# A nanobody at the helical face of tubulin-specific chaperone A

The binder covers a largely helical surface of tubulin-specific chaperone A from Acroporidae, where acidic and basic side chains surround a patch of methionine, tyrosine and isoleucine.

Target sequence: MASASDPKRQLHIKTGVLKRLSKEKVMYEKEVVDQSAKIDKMKAENKDEHDIKKQIEVLEESKIMIPDCKRRIKAAYNDLQTLVASTEADCADLVEFKNAKELLEKTVLED

Starting nanobody: QWQLVESGGGLVQAGGSLRLSCTASGFSHPILERGWYRQTAGNEREWVAFIMKPGGTDYADSVKGRFTISRDNAKNTVYLQMNSLKPEDTAVYYCAARAIDDGEAGVFTDYWGQGTPVTVSS

Backbone model:
Amino acid sequence: MASASDPKRQLHIKTGVLKRLSKEKVMYEKEVVDQSAKIDKMKAENKDEHDIKKQIEVLEESKIMIPDCKRRIKAAYNDLQTLVASTEADCADLVEFKNAKELLEKTVLED
Amino acid sequence: QWQLVESGGGLVQAGGSLRLSCTASGFSHPILERGWYRQTAGNEREWVAFIMKPGGTDYADSVKGRFTISRDNAKNTVYLQMNSLKPEDTAVYYCAARAIDDGEAGVFTDYWGQGTPVTVSS
């Protein structure tokens, strides 16, 4: 087992996790909107029923990823919040600490 | 029963290129997301890239413009093309898959390959 990671590296990595998950949720939300519109157009154009069914499957898969993203965002938020609290005394002047704290302030937890 | 098998790692000079592959097999549920992480001794795994089943991709800032994730659905394989490699890219690279957890409906689990070492010499 390698040596323990330092607080600067931990702050950087965990900030990246929350940032990635937040962007991922937005990407799935956009995919749901775009895919819904695509399916509506296919129906209006009387496209093959089998092809429409395949696109509905993609839509449903994207929809179920959104709650999963929300759960992971909440977990990553709590994890980063704990790290910020435990490192404040020693790390308050680090850019990584300031970035983590800024991200926590900007992140809105849903549900 | 499920497998994620990475290949393509090795030793390369700085400025060089490598292509990593990850083939998935034996999953009972659809894989909805695939990705690459990397790890150096003493540190947590660092996210590198992902690809969504519908096709969207994203990258860590440190690799944008140098690395490209892609896939071949017929082979159930994802790739990481790594160009303009730097010594700081030296790590064990893991592929990951996010799929529905067999034991918990509506919950997704991350699955990991064994890792493929990449060394970038200066």
């Amino acid at each position: 087992m390698a040596s323990a990671s330092d607080p600067k590296r931990q702050l950087h990595i965990k900030t990246g996790v929350l940032k990635r998950l937040s962007k991922e949720k937005v990407m799935y939300e956009k995919e749901v909107v775009d895919q819904s519109a695509k399916i509506d157009k296919m129906k209006a154009e009387n496209k093959d029923e089998h092809d429409i069914k395949k696109q509905i499957e993609v839509l449903e898969e994207s929809k179920i990823m959104i709650p999963d993203c929300k759960r992971r965002i909440k977990a990553a938020y709590n994890d980063l919040q704990t790290l910020v609290a435990s490192t404040e005394a020693d790390c308050a002047d680090l850019v990584e600490f300031k970035n983590a704290k800024e991200l926590l302030e900007k992140t809105v937890l849903e549900d | 029963q499920w497998q994620l098998v990475e290949s393509g790692g090795g030793l390369v000079q700085a400025g060089g290129s490598l292509r990593l592959s990850c083939t998935a097999s034996g999953f009972s549920h659809p894989i909805l997301e695939r990705g690459w992480y990397r790890q150096t001794a003493g540190n947590e795994r660092e996210w590198v890239a992902f690809i969504m089943k519908p096709g969207g991709t994203d990258y860590a800032d440190s690799v944008k413009g140098r690395f490209t994730i892609s896939r071949d659905n017929a082979k159930n394989t994802v790739y990481l093309q790594m160009n303009s490699l730097k010594p700081e890219d030296t790590a064990v690279y893991y592929c990951a898959a996010r799929a529905i957890d067999d034991g918990e409906a509506g919950v997704f689990t991350d699955y990991w390959g064994q890792g493929t070492p990449v060394t970038v010499s200066s």

All structures and outcomes are computational predictions, untested by experiment. Numbering is sequential along each chain and follows no antibody scheme. Each variant edits the parent sequence, meaning the best binder so far, and is compared with it; edits carry forward only where stated.

## CDR1 and CDR3 beside the acidic residues

The first variant changes glutamate 33 to asparagine and arginine 98 to glycine. Binder Glu33 lies near target Glu24, while Arg98 forms salt bridges with target Glu24 and Asp68. Predicted affinity stands far below that of the parent sequence. The model cannot place this variant reliably; losing the bridges is a plausible cause, though neither edit is isolated.

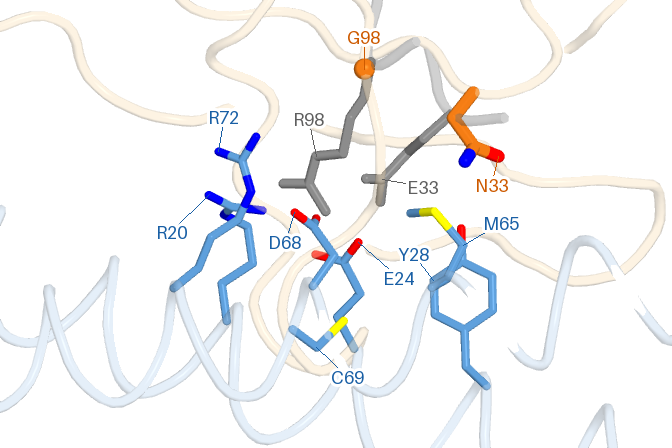
Arginine 98 to glycine and glutamate 33 to asparagine, overlaid on the parent pose, with old side chains gray, new ones orange and target residues, including Glu24 and Asp68, blue. Each close-up shows one of several predicted models, with close polar atoms joined by dashes; the text follows the consensus of the predictions, so the two can differ.

Isoleucine 100 to methionine accompanies glycine 106 to arginine. Ile100 grazes target Ile64, and Gly106 makes a backbone hydrogen bond with target Arg71. With these edits, predicted binding improves, and both carry forward. The new side chains only brush the target, so their contacts do not explain the gain, although binder Glu46 adds a hydrogen bond to target His12.

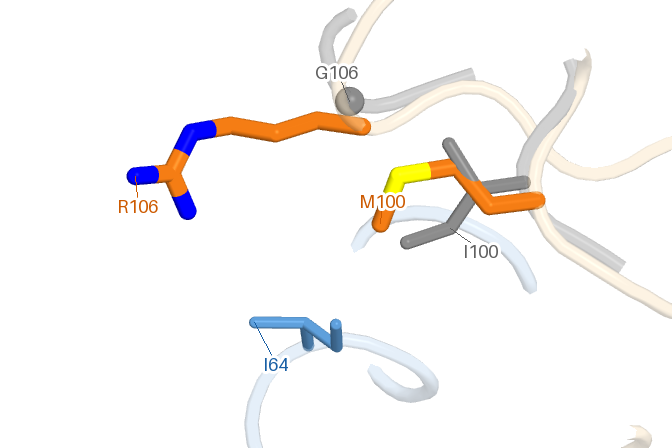
Glycine 106 to arginine and isoleucine 100 to methionine, beside target Ile64.

## CDR1 and CDR2 across the helices

Glutamate 33 to leucine is paired with lysine 53 to histidine. Glu33 now hydrogen-bonds to target Tyr28, and Lys53 forms a salt bridge with target Glu61. The variant loses much of its predicted affinity. Leu33 finds no stable partner, His53 rests against target Val58, and the binder shifts, suggesting that the lost polar contacts help position it.

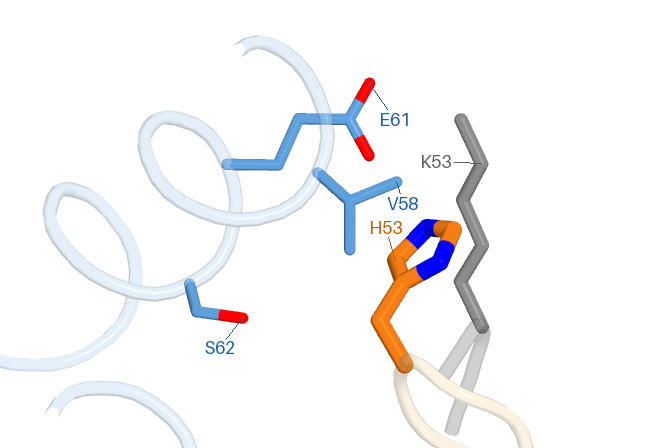
Lysine 53 to histidine, with target Val58, Glu61 and Ser62.

Leucine 32 to valine and proline 54 to tyrosine alter residues lying against target Glu61 and Met65, and against Glu31, respectively. In predicted binding, the advantage goes to the parent sequence. Tyr54 adds contact with target Val58 and a hydrogen bond to Glu61, but the shorter Val32 reaches only Met65, a loss that may outweigh those additions.

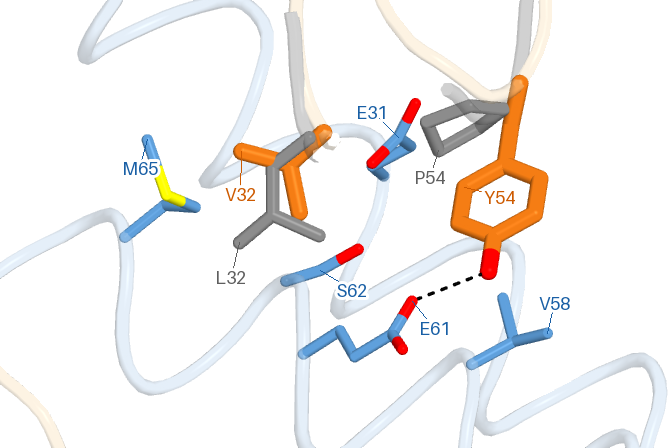
Proline 54 to tyrosine and leucine 32 to valine, with target Glu31, Glu61 and Met65.

Phenylalanine 50 to asparagine comes with lysine 53 to asparagine. Phe50 covers target Arg20, Glu24 and Met27, while Lys53 pairs with target Glu61. Computed affinity falls far below the parent's. Asn50 scarcely reaches the surface and Asn53 offers Glu61 only a hydrogen bond, so reduced packing and lost charge pairing may both contribute.

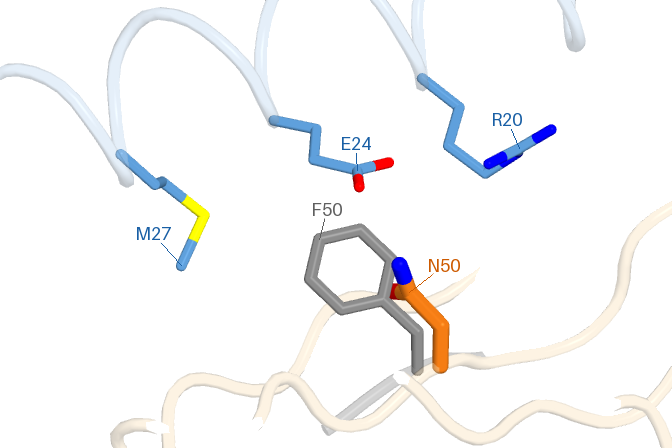
Phenylalanine 50 to asparagine, with target Arg20, Glu24 and Met27.

Glutamate 33 to arginine replaces a partner of target Tyr28, and glycine 56 to aspartate alters a residue skimming target Met27. With both, predicted binding weakens sharply. No dependable placement emerges, leaving the cause uncertain, although Arg33 might be repelled by nearby target Arg20.

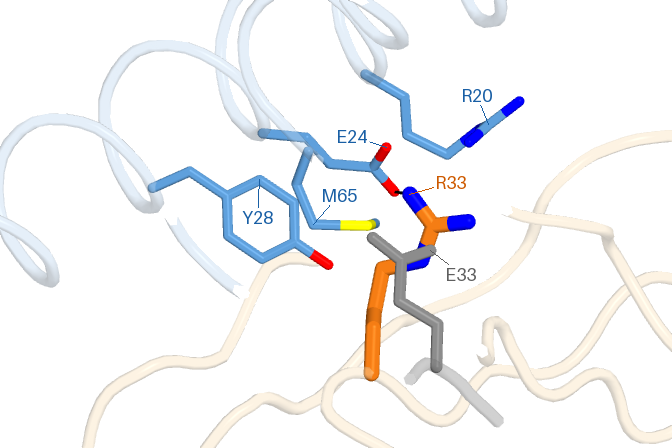
Glutamate 33 to arginine, with target Arg20, Glu24 and Tyr28.

Proline 54 to leucine joins threonine 57 to leucine. Pro54 contacts target Glu31, and Thr57 grazes target Met27. The variant gains predicted affinity and becomes the parent sequence. Leu54 extends across target Glu31, Gln35 and Val58, while Leu57 stays peripheral. Broader packing is a plausible reason, but the edits are not tested separately.

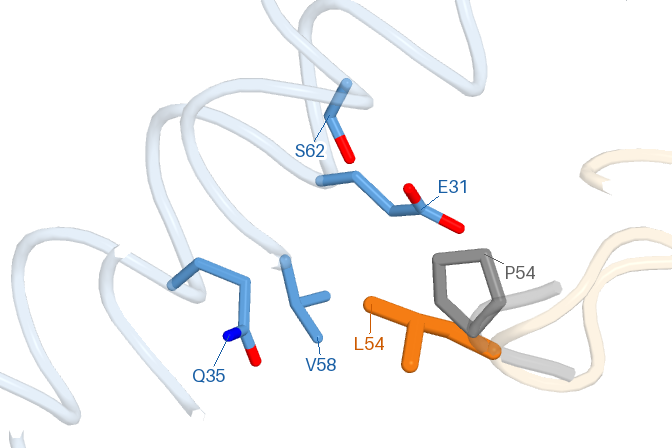
Proline 54 to leucine, with target Glu31, Gln35 and Val58.

## The target's methionines and their charged neighbours

Leucine 32 to phenylalanine is combined with aspartate 110 to alanine. Leu32 touches target Tyr28, Glu61 and Met65; Asp110 forms a salt bridge with target Arg72. Modelled binding favors the parent sequence. Phe32 adds target Ile64 but loses the backbone hydrogen bond to Tyr28, Ala110 has no lasting contact, and binder Arg98 loses its bridge to target Glu24. The polar losses probably outweigh the added packing.

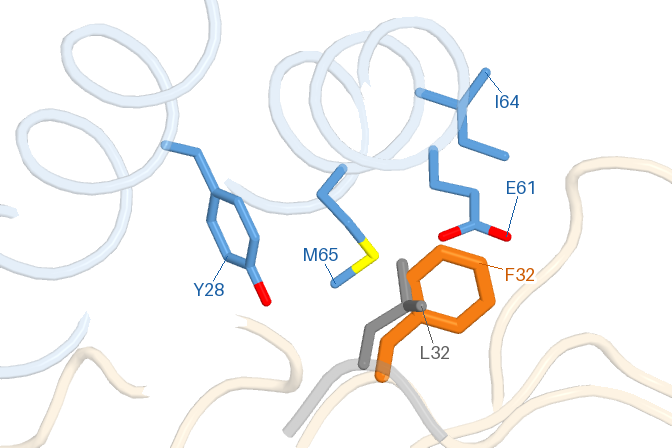
Leucine 32 to phenylalanine, with target Tyr28, Glu61, Ile64 and Met65.

Methionine 52 to phenylalanine changes a residue resting on target Met27, Tyr28 and Glu31, while aspartate 110 to tryptophan replaces the partner of target Arg72. Predicted affinity stands far below the parent's. Phe52 trades target Glu31 for Glu24, and Trp110 merely brushes target Arg20. The missing salt bridge, a poorer fit of the rigid rings, or both could be responsible.

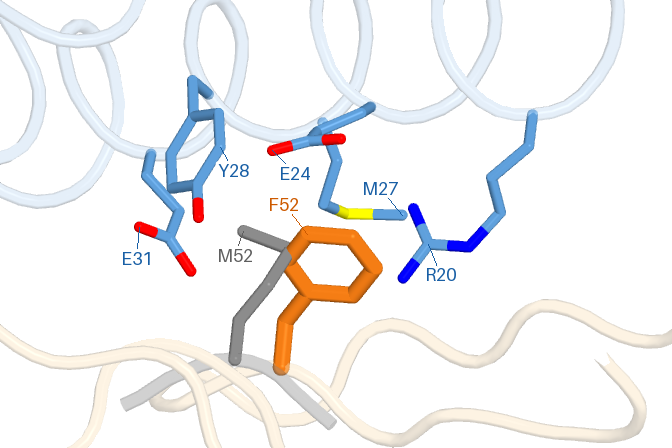
Methionine 52 to phenylalanine, with target Glu24, Met27, Tyr28 and Glu31.

Arginine 98 to tryptophan accompanies arginine 106 to alanine. Arg98 bridges target Glu24 and Asp68, whereas Arg106 grazes target Ile64. With these edits, computed binding weakens. Trp98 lies against target Met65, Asp68 and Arg72, and Ala106 skims target Arg71. Aromatic packing seems an incomplete substitute for the salt bridges.

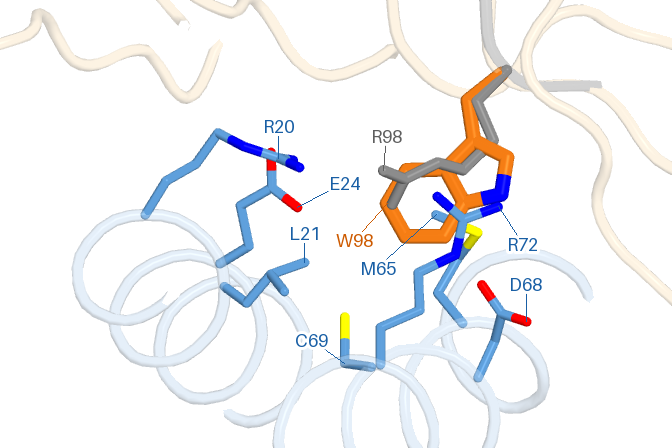
Arginine 98 to tryptophan, with target Glu24, Met65, Asp68 and Arg72.

Leucine 32 to phenylalanine and arginine 98 to glycine change two residues that both touch target Met65. The variant suffers a large loss of predicted affinity. Its position on the target is uncertain, as with the earlier Gly98 variant, plausibly because glycine supplies neither arginine's charge nor tryptophan's bulk.

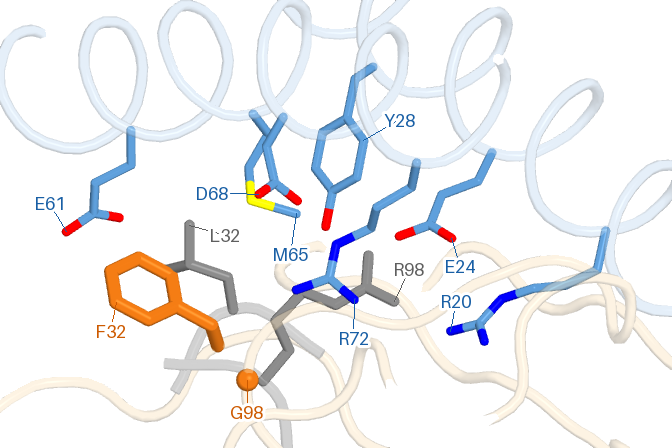
Arginine 98 to glycine and leucine 32 to phenylalanine, overlaid on the parent pose near target Glu24, Met65 and Asp68.

Methionine 52 to tyrosine and lysine 53 to asparagine alter neighbours facing target Met27 and Glu61, respectively. Predicted binding strongly favors the parent sequence. Tyr52 hydrogen-bonds to target Arg20, and Asn53 to target Tyr28, Glu61 and Ser62. These bonds apparently cannot offset the losses, which include the Glu61 salt bridge and binder Tyr37's hydrogen bond to Arg20.

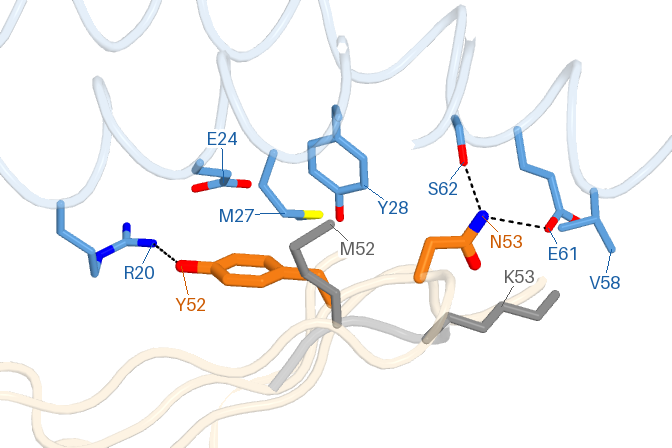
Methionine 52 to tyrosine and lysine 53 to asparagine, with target Arg20, Tyr28 and Glu61.

Phenylalanine 108 to leucine is made alone. Phe108 lies against target Ile64, Met65 and Asp68, with a backbone hydrogen bond to Arg72. Predicted affinity rises above the parent's, and the edit carries forward. Leu108 retains only Met65 and Asp68, but binder Glu33, Lys53 and Asp58 gain packing against target Met65, Glu61 and Lys23, respectively. The smaller side chain may let the interface settle more closely.

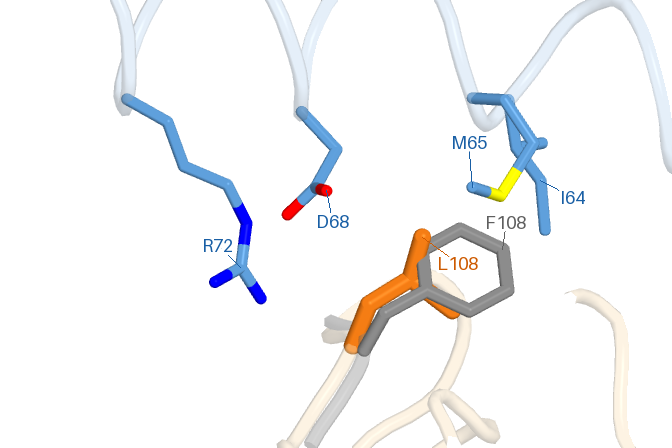
Phenylalanine 108 to leucine, with target Ile64, Met65, Asp68 and Arg72.

Phenylalanine 50 to asparagine is paired with leucine 108 to glutamate. Phe50 covers target Arg20, Glu24 and Met27; Leu108 meets target Met65 and Asp68. With both edits, modelled binding weakens greatly. Asn50 again makes little contact, and Glu108 keeps Met65 but brings negative charge beside Asp68, probably adding repulsion to lost packing.

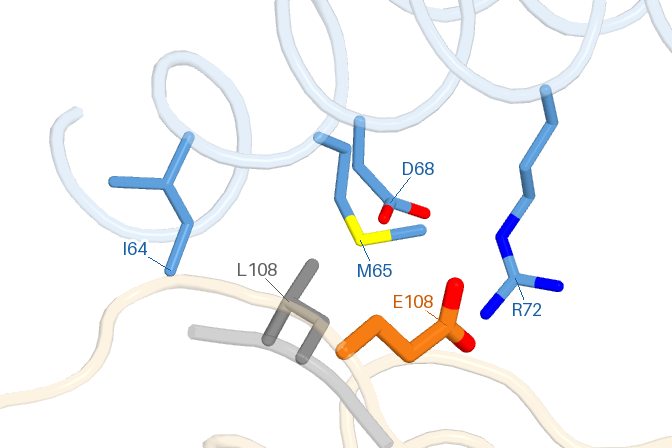
Leucine 108 to glutamate, with target Met65, Asp68 and Arg72.

## The rim and the surface around target Tyr28

Arginine 106 to proline replaces a side chain now resting on target Ile64. The variant roughly keeps its predicted affinity, and the parent sequence is retained. Pro106 makes no persistent contact, suggesting that this packing contributes little.

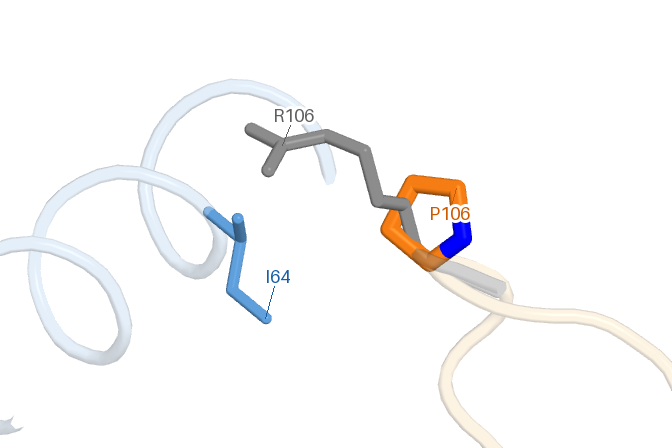
Arginine 106 to proline, beside target Ile64.

Glutamate 33 to valine comes with leucine 57 to valine. Glu33 now bridges target Arg20, hydrogen-bonds to Tyr28 and touches Met65; Leu57 grazes target Met27. The parent sequence has the advantage in predicted binding. Both valines make only glancing contacts, which changes little at position 57, so the lost polar bonds at 33 are the likelier cause.

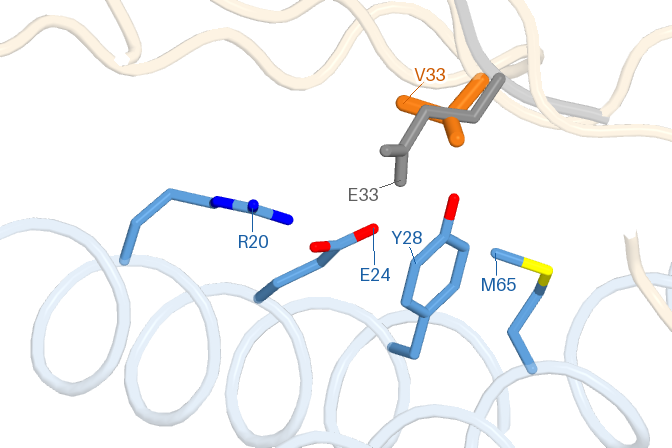
Glutamate 33 to valine, with target Arg20, Tyr28 and Met65.

Leucine 54 to arginine alters a residue lying against target Glu31 and Val58. Computed affinity stands about level with that of the parent sequence, which is kept. Arg54 preserves both contacts and hydrogen-bonds to target Gln35, a benefit perhaps cancelled by the nearby positive charge of target Lys38.

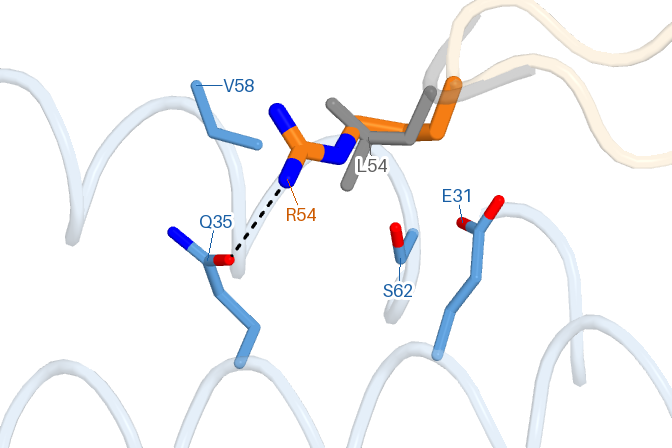
Leucine 54 to arginine, with target Glu31, Gln35 and Val58.

## The whole interface

The best design carries Leu54, Leu57, Met100, Arg106 and Leu108, and is predicted to bind far better than the starting nanobody.

Final sequence: QWQLVESGGGLVQAGGSLRLSCTASGFSHPILERGWYRQTAGNEREWVAFIMKLGGLDYADSVKGRFTISRDNAKNTVYLQMNSLKPEDTAVYYCAARAMDDGEARVLTDYWGQGTPVTVSS

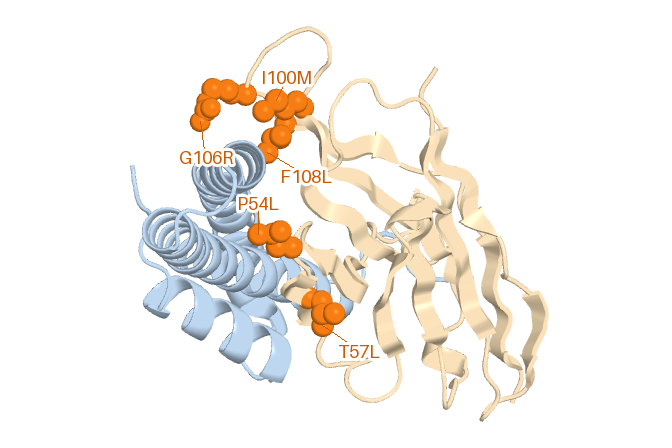
The final complex, with the target pale blue, the binder pale orange and side chains that differ from the start as orange spheres.

The predictions favor a binder that matches this target's charges: Arg98 for target Glu24 and Asp68, Lys53 for target Glu61, Asp110 for target Arg72, and Glu33 for target Arg20 and Tyr28. The binder's framework residues Glu44 and Glu46 add salt bridges to target Lys14 and Arg9, though their importance is untested.

Between the charges, the predictions favor nonpolar packing from binder Phe50, flexible Met52 and leucines at 32 and 108. Position 54 accepts leucine or arginine, and position 106 arginine or proline. They disfavor removing the loop salt bridges, placing glycine at 98, shrinking Phe50, putting aromatic rings at 52, or setting an acid beside target Asp68. These cautions rest on paired edits, so each position's share remains an inference.